# Substitutions in a nanobody directed at a YlxR domain-containing protein

The nanobody covers a surface of helices, strands and loops on a YlxR domain-containing protein from Sebaldella, where nonpolar side chains lie among lysines and acidic residues. All structures and effects on binding described here are computed, and none has been checked by experiment.

Target sequence: MPERMCMICKKRSEKQNLFRFSSVDGRYLYDKKQKIQSRGFYLCDNPACLNALSKHKKVKVEADELIKILNVLKKKNKDILDILKTMRGSENLVYGMEENMEAMKKGRVKLIVVPADIKKNHMIELETLCERHKVKKIVTGKREDLEKIFERNLNIVGIMNKRAIEGIMKKLEVTDEST

Starting nanobody: EVQLLESGGGLVQAGDSLRLSCAASGRTANILLMGWFRQAPGKEREFVAAINLLLDKTYYADSVKGRFTISRDNAKNTVYLQMNSLKPEDTAIYYCAAQELGLRPITLRPESYDYWGQGTQVTVSS

Co-folded model of the target and the binder:
Amino acid sequence: MPERMCMICKKRSEKQNLFRFSSVDGRYLYDKKQKIQSRGFYLCDNPACLNALSKHKKVKVEADELIKILNVLKKKNKDILDILKTMRGSENLVYGMEENMEAMKKGRVKLIVVPADIKKNHMIELETLCERHKVKKIVTGKREDLEKIFERNLNIVGIMNKRAIEGIMKKLEVTDEST
Amino acid sequence: EVQLLESGGGLVQAGDSLRLSCAASGRTANILLMGWFRQAPGKEREFVAAINLLLDKTYYADSVKGRFTISRDNAKNTVYLQMNSLKPEDTAIYYCAAQELGLRPITLRPESYDYWGQGTQVTVSS
């Protein structure tokens, strides 16, 4: 399968795992099915990359096209946050960076939700621990969204509950391809 | 970032069993799905089996249900495909594939997988 590079972060993935934008009549449009036979580029699903694309000096994508990608990402973020909100105040969640690092070391947390605006040095530290302890992460949303839901200062939320993990996975699954 | 290395392919006779292994190396913590695809000459790559490493949920193509079993080593980043009751129709290059957890759609289609191995040949003679 052909690999392509995200235009912003330069990470490589199979082209089907990226959002493609194709040139049509001199304009870049979101090519959902990746079937437009023209020049184009690819964008990964990191919200920071979408933000950087919207501000890109050389490549101009129309706002309506950027909104399509934004809506896909926002819906998945909202679905995840709704699941987390239903678990507020339960023993199924671990709040905060230090508490989650300890929980990862003890094998109590297998999935963390990390806001897209987390500080770079914290993300590096988290990724090191996630690799060591085989913990998966979803990067989405902002710190303020998590802080409003949980009514506390926090950077990340860890998920211990298998049902909550299943619910999040179900929201990320596509049951069928549409045109 | 992630490298997948298949092993265990070979030439066997119909009715025999074979076990494929796929070792993942590199930055593997965020791999969500690992699985197997196969491609016979002149045909499209088709799904065989996959396992969700977070939930331990397994998926099988109808053509292999009851004959093939996917499993993983909890201590290693290794996934296995036990192939029993092999048929000549199972002859193909078998590819290990892995999909990272992200906001992209999670599917069993080859387009959703981020990393692919080089493939290992399985040949089943009559």

Numbering is sequential along each chain and follows no antibody scheme. Initially, CDR1 hydrogen-bonds to target E131, K136 and K137, CDR2 lies against target I165 and M169, and CDR3 reaches target N17, D45 and L172. Each round modifies the current lead, the best design up to that point.

## Round 1: Y113->F

With Y113->F in CDR3, the modelled interface deteriorates. The tyrosine only grazes target E14 and N17, and the variant, which lacks its hydroxyl, cannot be placed reliably. Such faint contacts do not explain the decline. The starting design is retained.

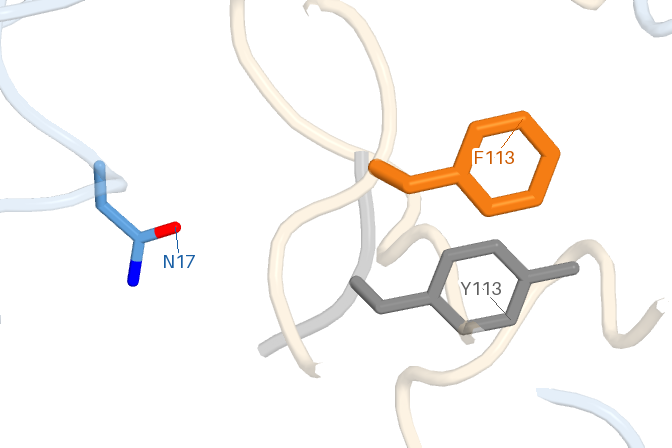
Y113->F beside target N17, with the old side chain in gray, the new one in orange and the target in blue. Only one of the repeated predictions is pictured each time, with dashes for its possible hydrogen bonds; a bond that most other predictions lack is treated as absent in the text.

## Round 2: N52->Q

N52->Q in CDR2 improves the modelled interface. Asparagine has no stable partner, whereas glutamine hydrogen-bonds to target E173, probably because the extra methylene brings its amide within reach. Although binder L101 loses contact with target M169, Q52 is carried forward.

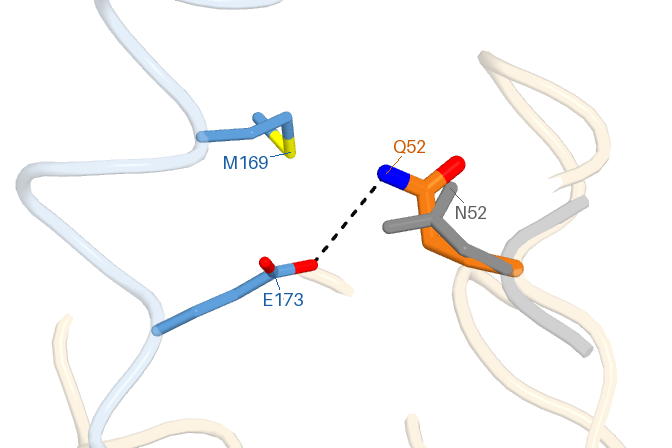
N52->Q with target M169 and E173.

## Round 3: R104->Q

The modelled interface deteriorates sharply with R104->Q in CDR3. Arginine lies against target N17 and D45, hydrogen-bonding to the backbone of N17 and, through its own backbone, to D45. The variant has no dependable pose, suggesting that a shorter, neutral side chain cannot span this site. R104 stays.

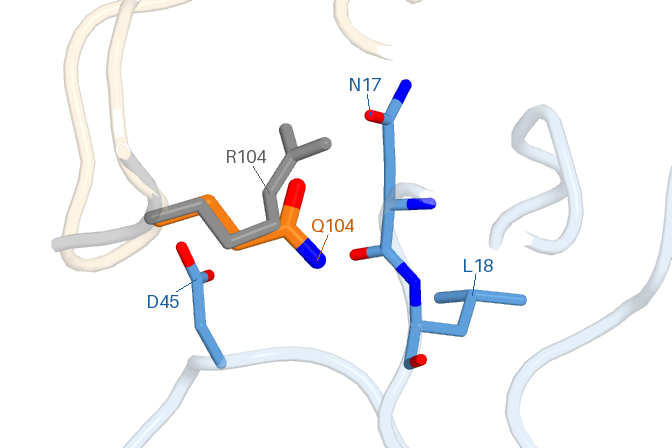
R104->Q laid onto the earlier design's pose, with target N17, L18 and D45.

## Round 4: R104->Q and E111->D

When R104->Q is paired with E111->D in CDR3, the modelled interface again deteriorates greatly. Binder R104 had engaged target N17 and D45, and binder E111 target Q16 and N17, but neither replacement holds a contact. The nanobody shifts, rearranging the CDR1 hydrogen bonds around target K136 and K137. Round 3 suggests that losing arginine could suffice, and neither substitution is kept.

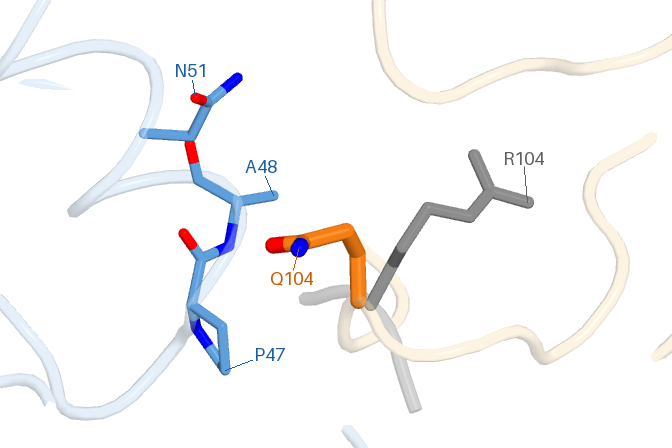
R104->Q, with the old binder laid onto the new pose, near target P47, A48 and N51.

## Round 5: P105->T

P105->T in CDR3 leaves the modelled interface essentially unchanged. Proline brushes target K76, L172 and V174. Threonine settles against V174, but binder R104 loses its backbone hydrogen bond to target D45, perhaps cancelling the gain. The current lead is unaltered.

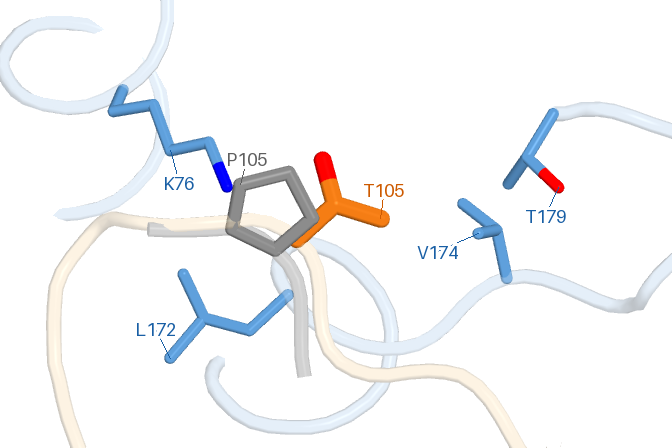
P105->T among target K76, L172, V174 and T179.

## Round 6: G26->H

G26->H in CDR1 makes the modelled interface deteriorate severely. Glycine makes only glancing contact with target E131, and the histidine variant has no reliable placement. The loop may need glycine's small size or backbone freedom, so G26 remains.

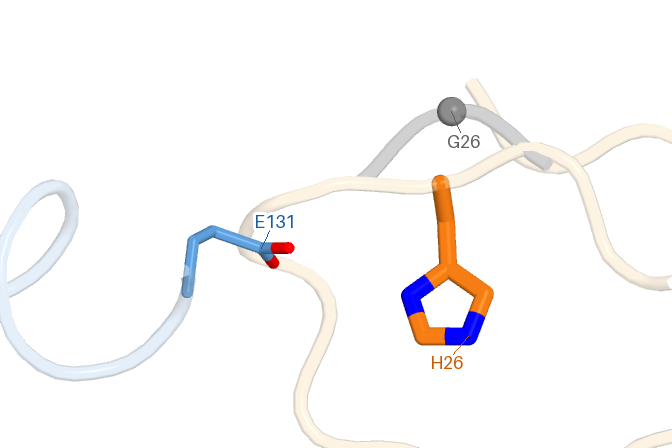
G26->H laid onto the earlier design's pose, beside target E131.

## Round 7: Y113->F

Repeated in the presence of binder Q52, Y113->F leaves the modelled interface about level. The backbone of this CDR3 tyrosine now hydrogen-bonds to target N17, while phenylalanine has no lasting contact. The contacts do not explain the difference from round 1, and the substitution is not adopted.

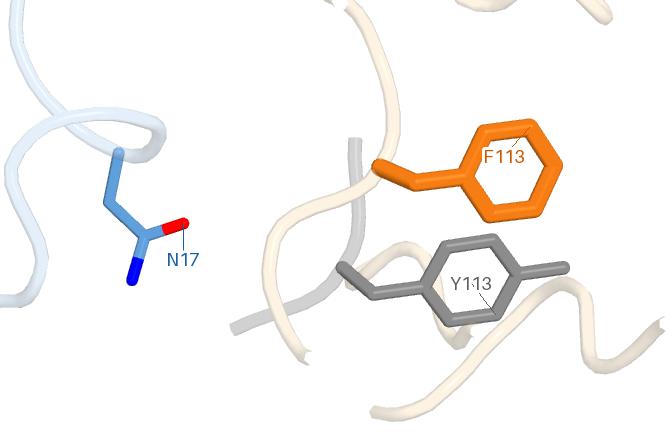
Y113->F next to target N17.

## Round 8: Q99->R

The modelled interface improves with Q99->R in CDR3. Neither residue steadily touches the target, so the effect is presumably indirect, perhaps through loop shape. Binder L101 regains target M169, while binder E100 loses a salt bridge to target K11 and binder L103 loses its packing against target K76. R99 joins the current lead.

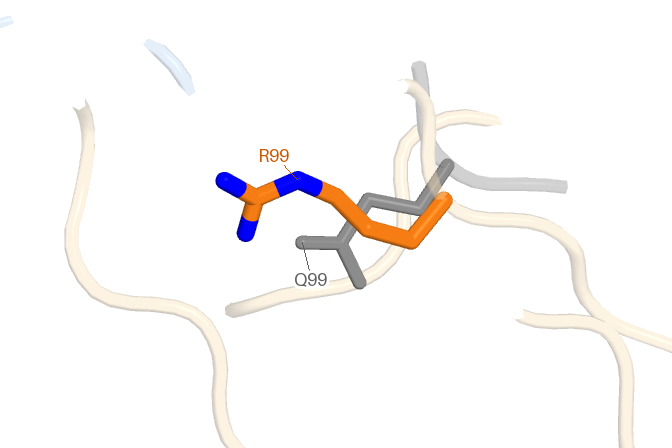
Q99->R, with no target residue close enough to be drawn.

## Round 9: L55->Y

After L55->Y in CDR2, the modelled interface deteriorates. Leucine rests on target K162, I165, E166 and M169, but tyrosine keeps only the charged members of that group. Binder Q52 and I106 also lose hydrogen bonds to target E173 and L172, respectively. The ring seems too bulky to sit closely against this helix, and L55 is retained.

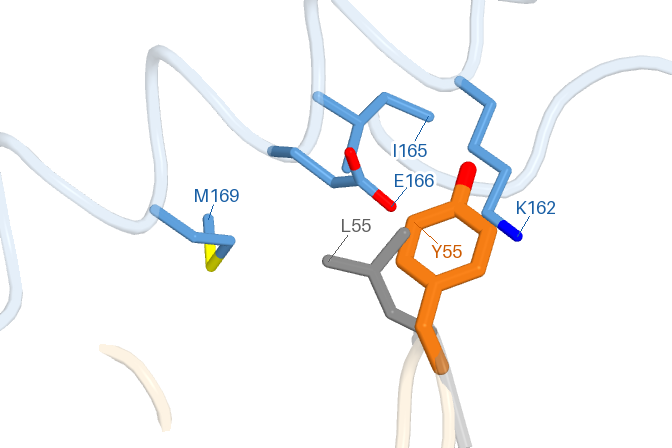
L55->Y against target K162, I165, E166 and M169.

## Round 10: L103->G

L103->G in CDR3 causes a large deterioration of the modelled interface. Leucine fits against target D45, L73 and T140, with a backbone hydrogen bond to D45. The glycine variant finds no convincing pose, plausibly because it both removes this packing and loosens the loop. It is discarded.

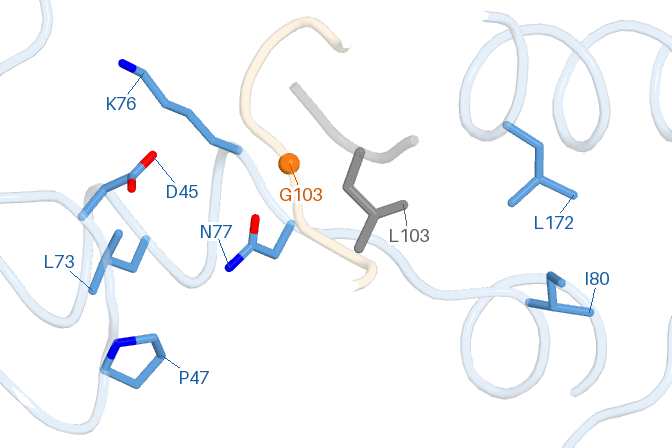
L103->G with nearby target residues, including D45, P47, L73 and K76.

## Round 11: L54->Y

The modelled interface deteriorates on introducing L54->Y in CDR2. Leucine sits between target strand residues K110, L111 and K136 and helix residues I165 and M169. Tyrosine touches only the helix, suggesting that it fits poorly between the two. Binder K57 gains a salt bridge to target E173, but binder Q52 loses its bond there and binder L55 leaves target K162 and I165. L54 stays.

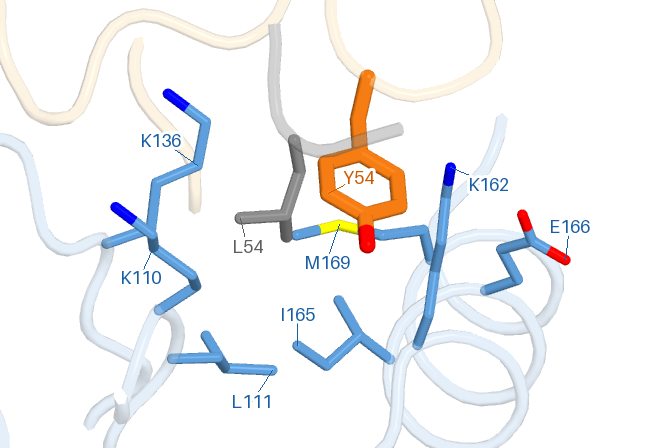
L54->Y amid target residues including K110, L111, K136, I165 and M169.

## Round 12: I31->P

With I31->P in CDR1, the modelled interface deteriorates steeply. The isoleucine backbone hydrogen-bonds to target K136, whereas proline makes no stable contact. The pose moves, and binder T28 and A29 lose their backbone bonds to target E131. Proline restricts the backbone and lacks an amide hydrogen, so it probably distorts the loop. I31 is kept.

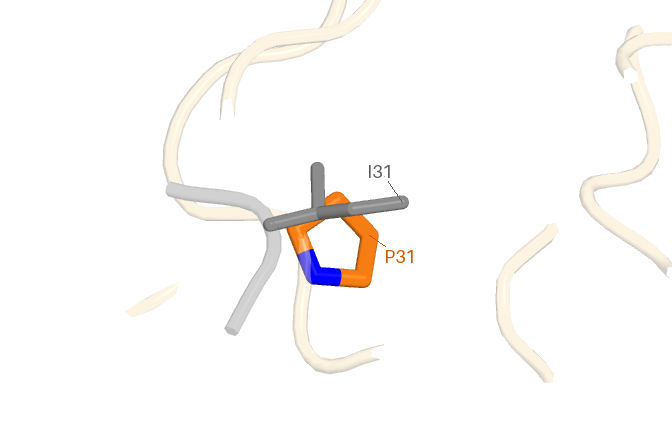
I31->P, with the old binder laid onto the new pose and no target residue near enough to be drawn.

## Round 13: L103->N

L103->N in CDR3 makes the modelled interface deteriorate. Asparagine gives up leucine's contacts with target D45, L73 and T140, instead engaging target K76 and hydrogen-bonding to the backbone of target V139. Together with the glycine result, this suggests that the site prefers nonpolar bulk, which polar contacts only partly replace. Leucine remains.

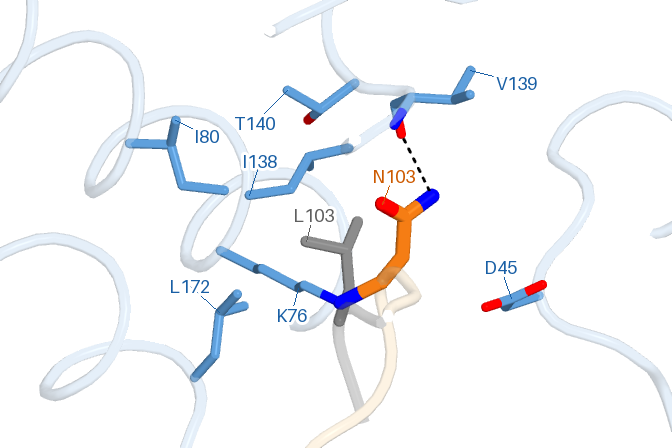
L103->N near target residues including D45, K76, V139 and T140.

## Round 14: P105->T and E111->D

Together, P105->T and E111->D in CDR3 improve the modelled interface. Threonine keeps proline's contact with target V174, and aspartate rests against target Q16, which glutamate only skims in the current lead. Binder Y59 and L108 gain contact with target T175, and the salt bridge from binder E100 to target K11 returns. P105->T was neutral in an earlier background and E111->D has not been tried alone, so neither can take the credit. Both are carried forward.

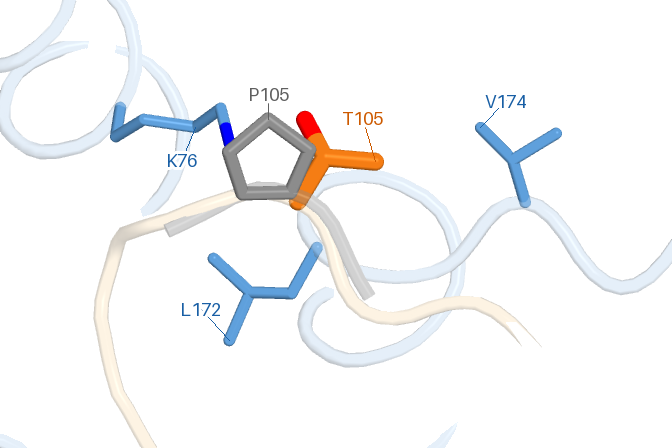
P105->T with target K76, L172 and V174.

## Round 15: T28->R

The modelled interface deteriorates greatly with T28->R in CDR1. Threonine hydrogen-bonds to target E131 through both backbone and side chain, while arginine keeps only the backbone bond. A short, well-placed hydroxyl appears to suit this carboxylate better than a long side chain of opposite charge. T28 is retained.

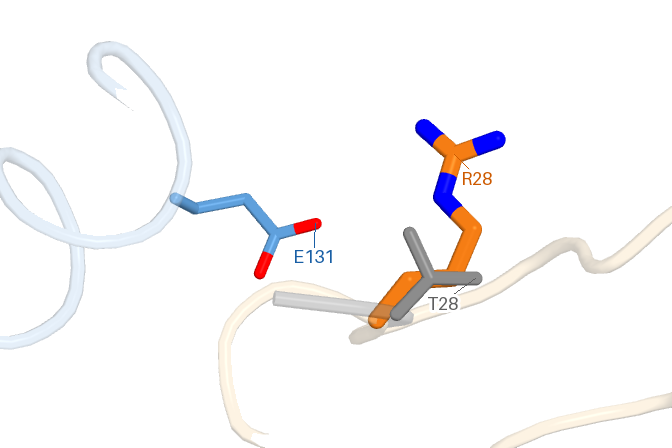
T28->R beside target E131.

## Round 16: G26->F

G26->F in CDR1 brings a severe deterioration of the modelled interface. Glycine scarcely reaches target E131, yet the phenylalanine variant, like the histidine one, cannot be positioned with confidence. Similar results for polar and nonpolar rings point to crowding or backbone strain. Glycine stays.

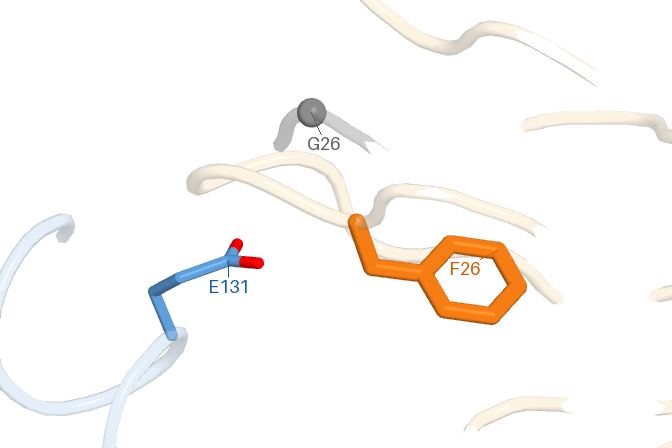
G26->F laid onto the earlier design's pose, near target E131.

## Round 17: R27->K and R104->Y

With R27->K in CDR1 and R104->Y in CDR3, the modelled interface deteriorates sharply. Either residue at position 27 only brushes target E131. R104 hydrogen-bonds to target Q16 and D45 and lies along target N17, L18 and F19, whereas tyrosine merely grazes target D45, K76 and L172. The nanobody shifts, separating binder E100 from target K11 and binder L103 from its packing against target D45 and P47. Losing R104 is the likelier cause, although this round does not isolate it. Neither substitution is kept.

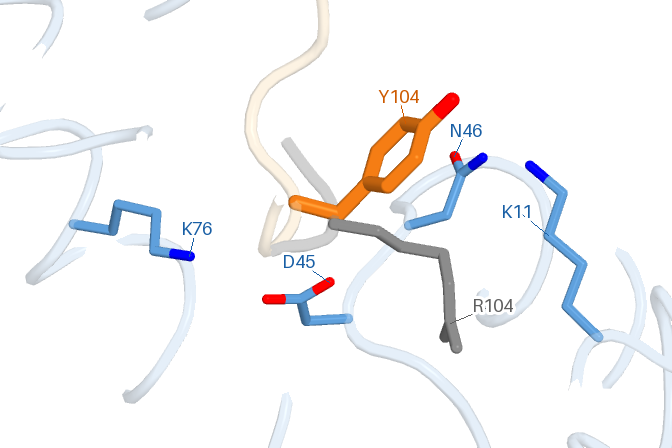
R104->Y, with the old binder laid onto the new pose, near target K11, D45, N46 and K76.

## The resulting design

The best design is that of round 14, carrying N52->Q, Q99->R, P105->T and E111->D. Its interface is confidently predicted and, as modelled, greatly improved over the start.

Final nanobody: EVQLLESGGGLVQAGDSLRLSCAASGRTANILLMGWFRQAPGKEREFVAAIQLLLDKTYYADSVKGRFTISRDNAKNTVYLQMNSLKPEDTAIYYCAARELGLRTITLRPDSYDYWGQGTQVTVSS

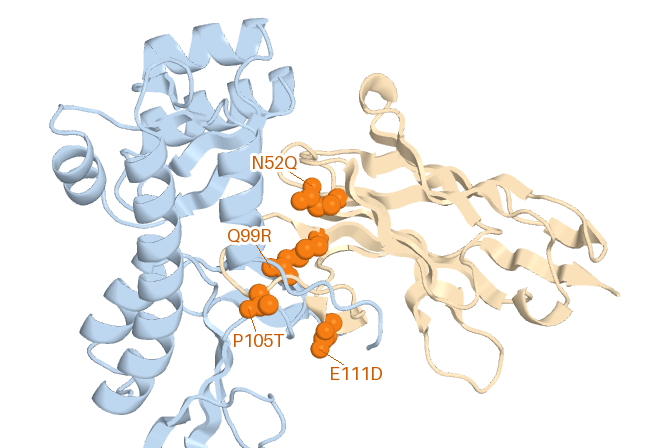
The whole final complex, with the target in pale blue, the binder in pale orange and side chains that differ from the start as orange spheres.

## What the predictions favor

In CDR1, the predictions favor a backbone able to hydrogen-bond to target E131 and K136, with glycine at binder position 26 and threonine's hydroxyl at 28. Rings at 26, arginine at 28 and proline at 31 all carry large predicted costs.

In CDR2, leucine is preferred to tyrosine at both 54 and 55, where it covers the nonpolar patch around target I165 and M169. Position 52 benefits from an amide long enough to reach target E173.

In CDR3, the models favor leucine over glycine or asparagine at 103, against target L73 and T140, and arginine at 104, between target N17 and D45. Arginine at 99 and the pairing of T105 with D111 also help, possibly by adjusting the loop. Overall, the predictions favor refining lightly engaged positions while preserving the aliphatic packing, R104 and the CDR1 backbone that appear to carry the interface.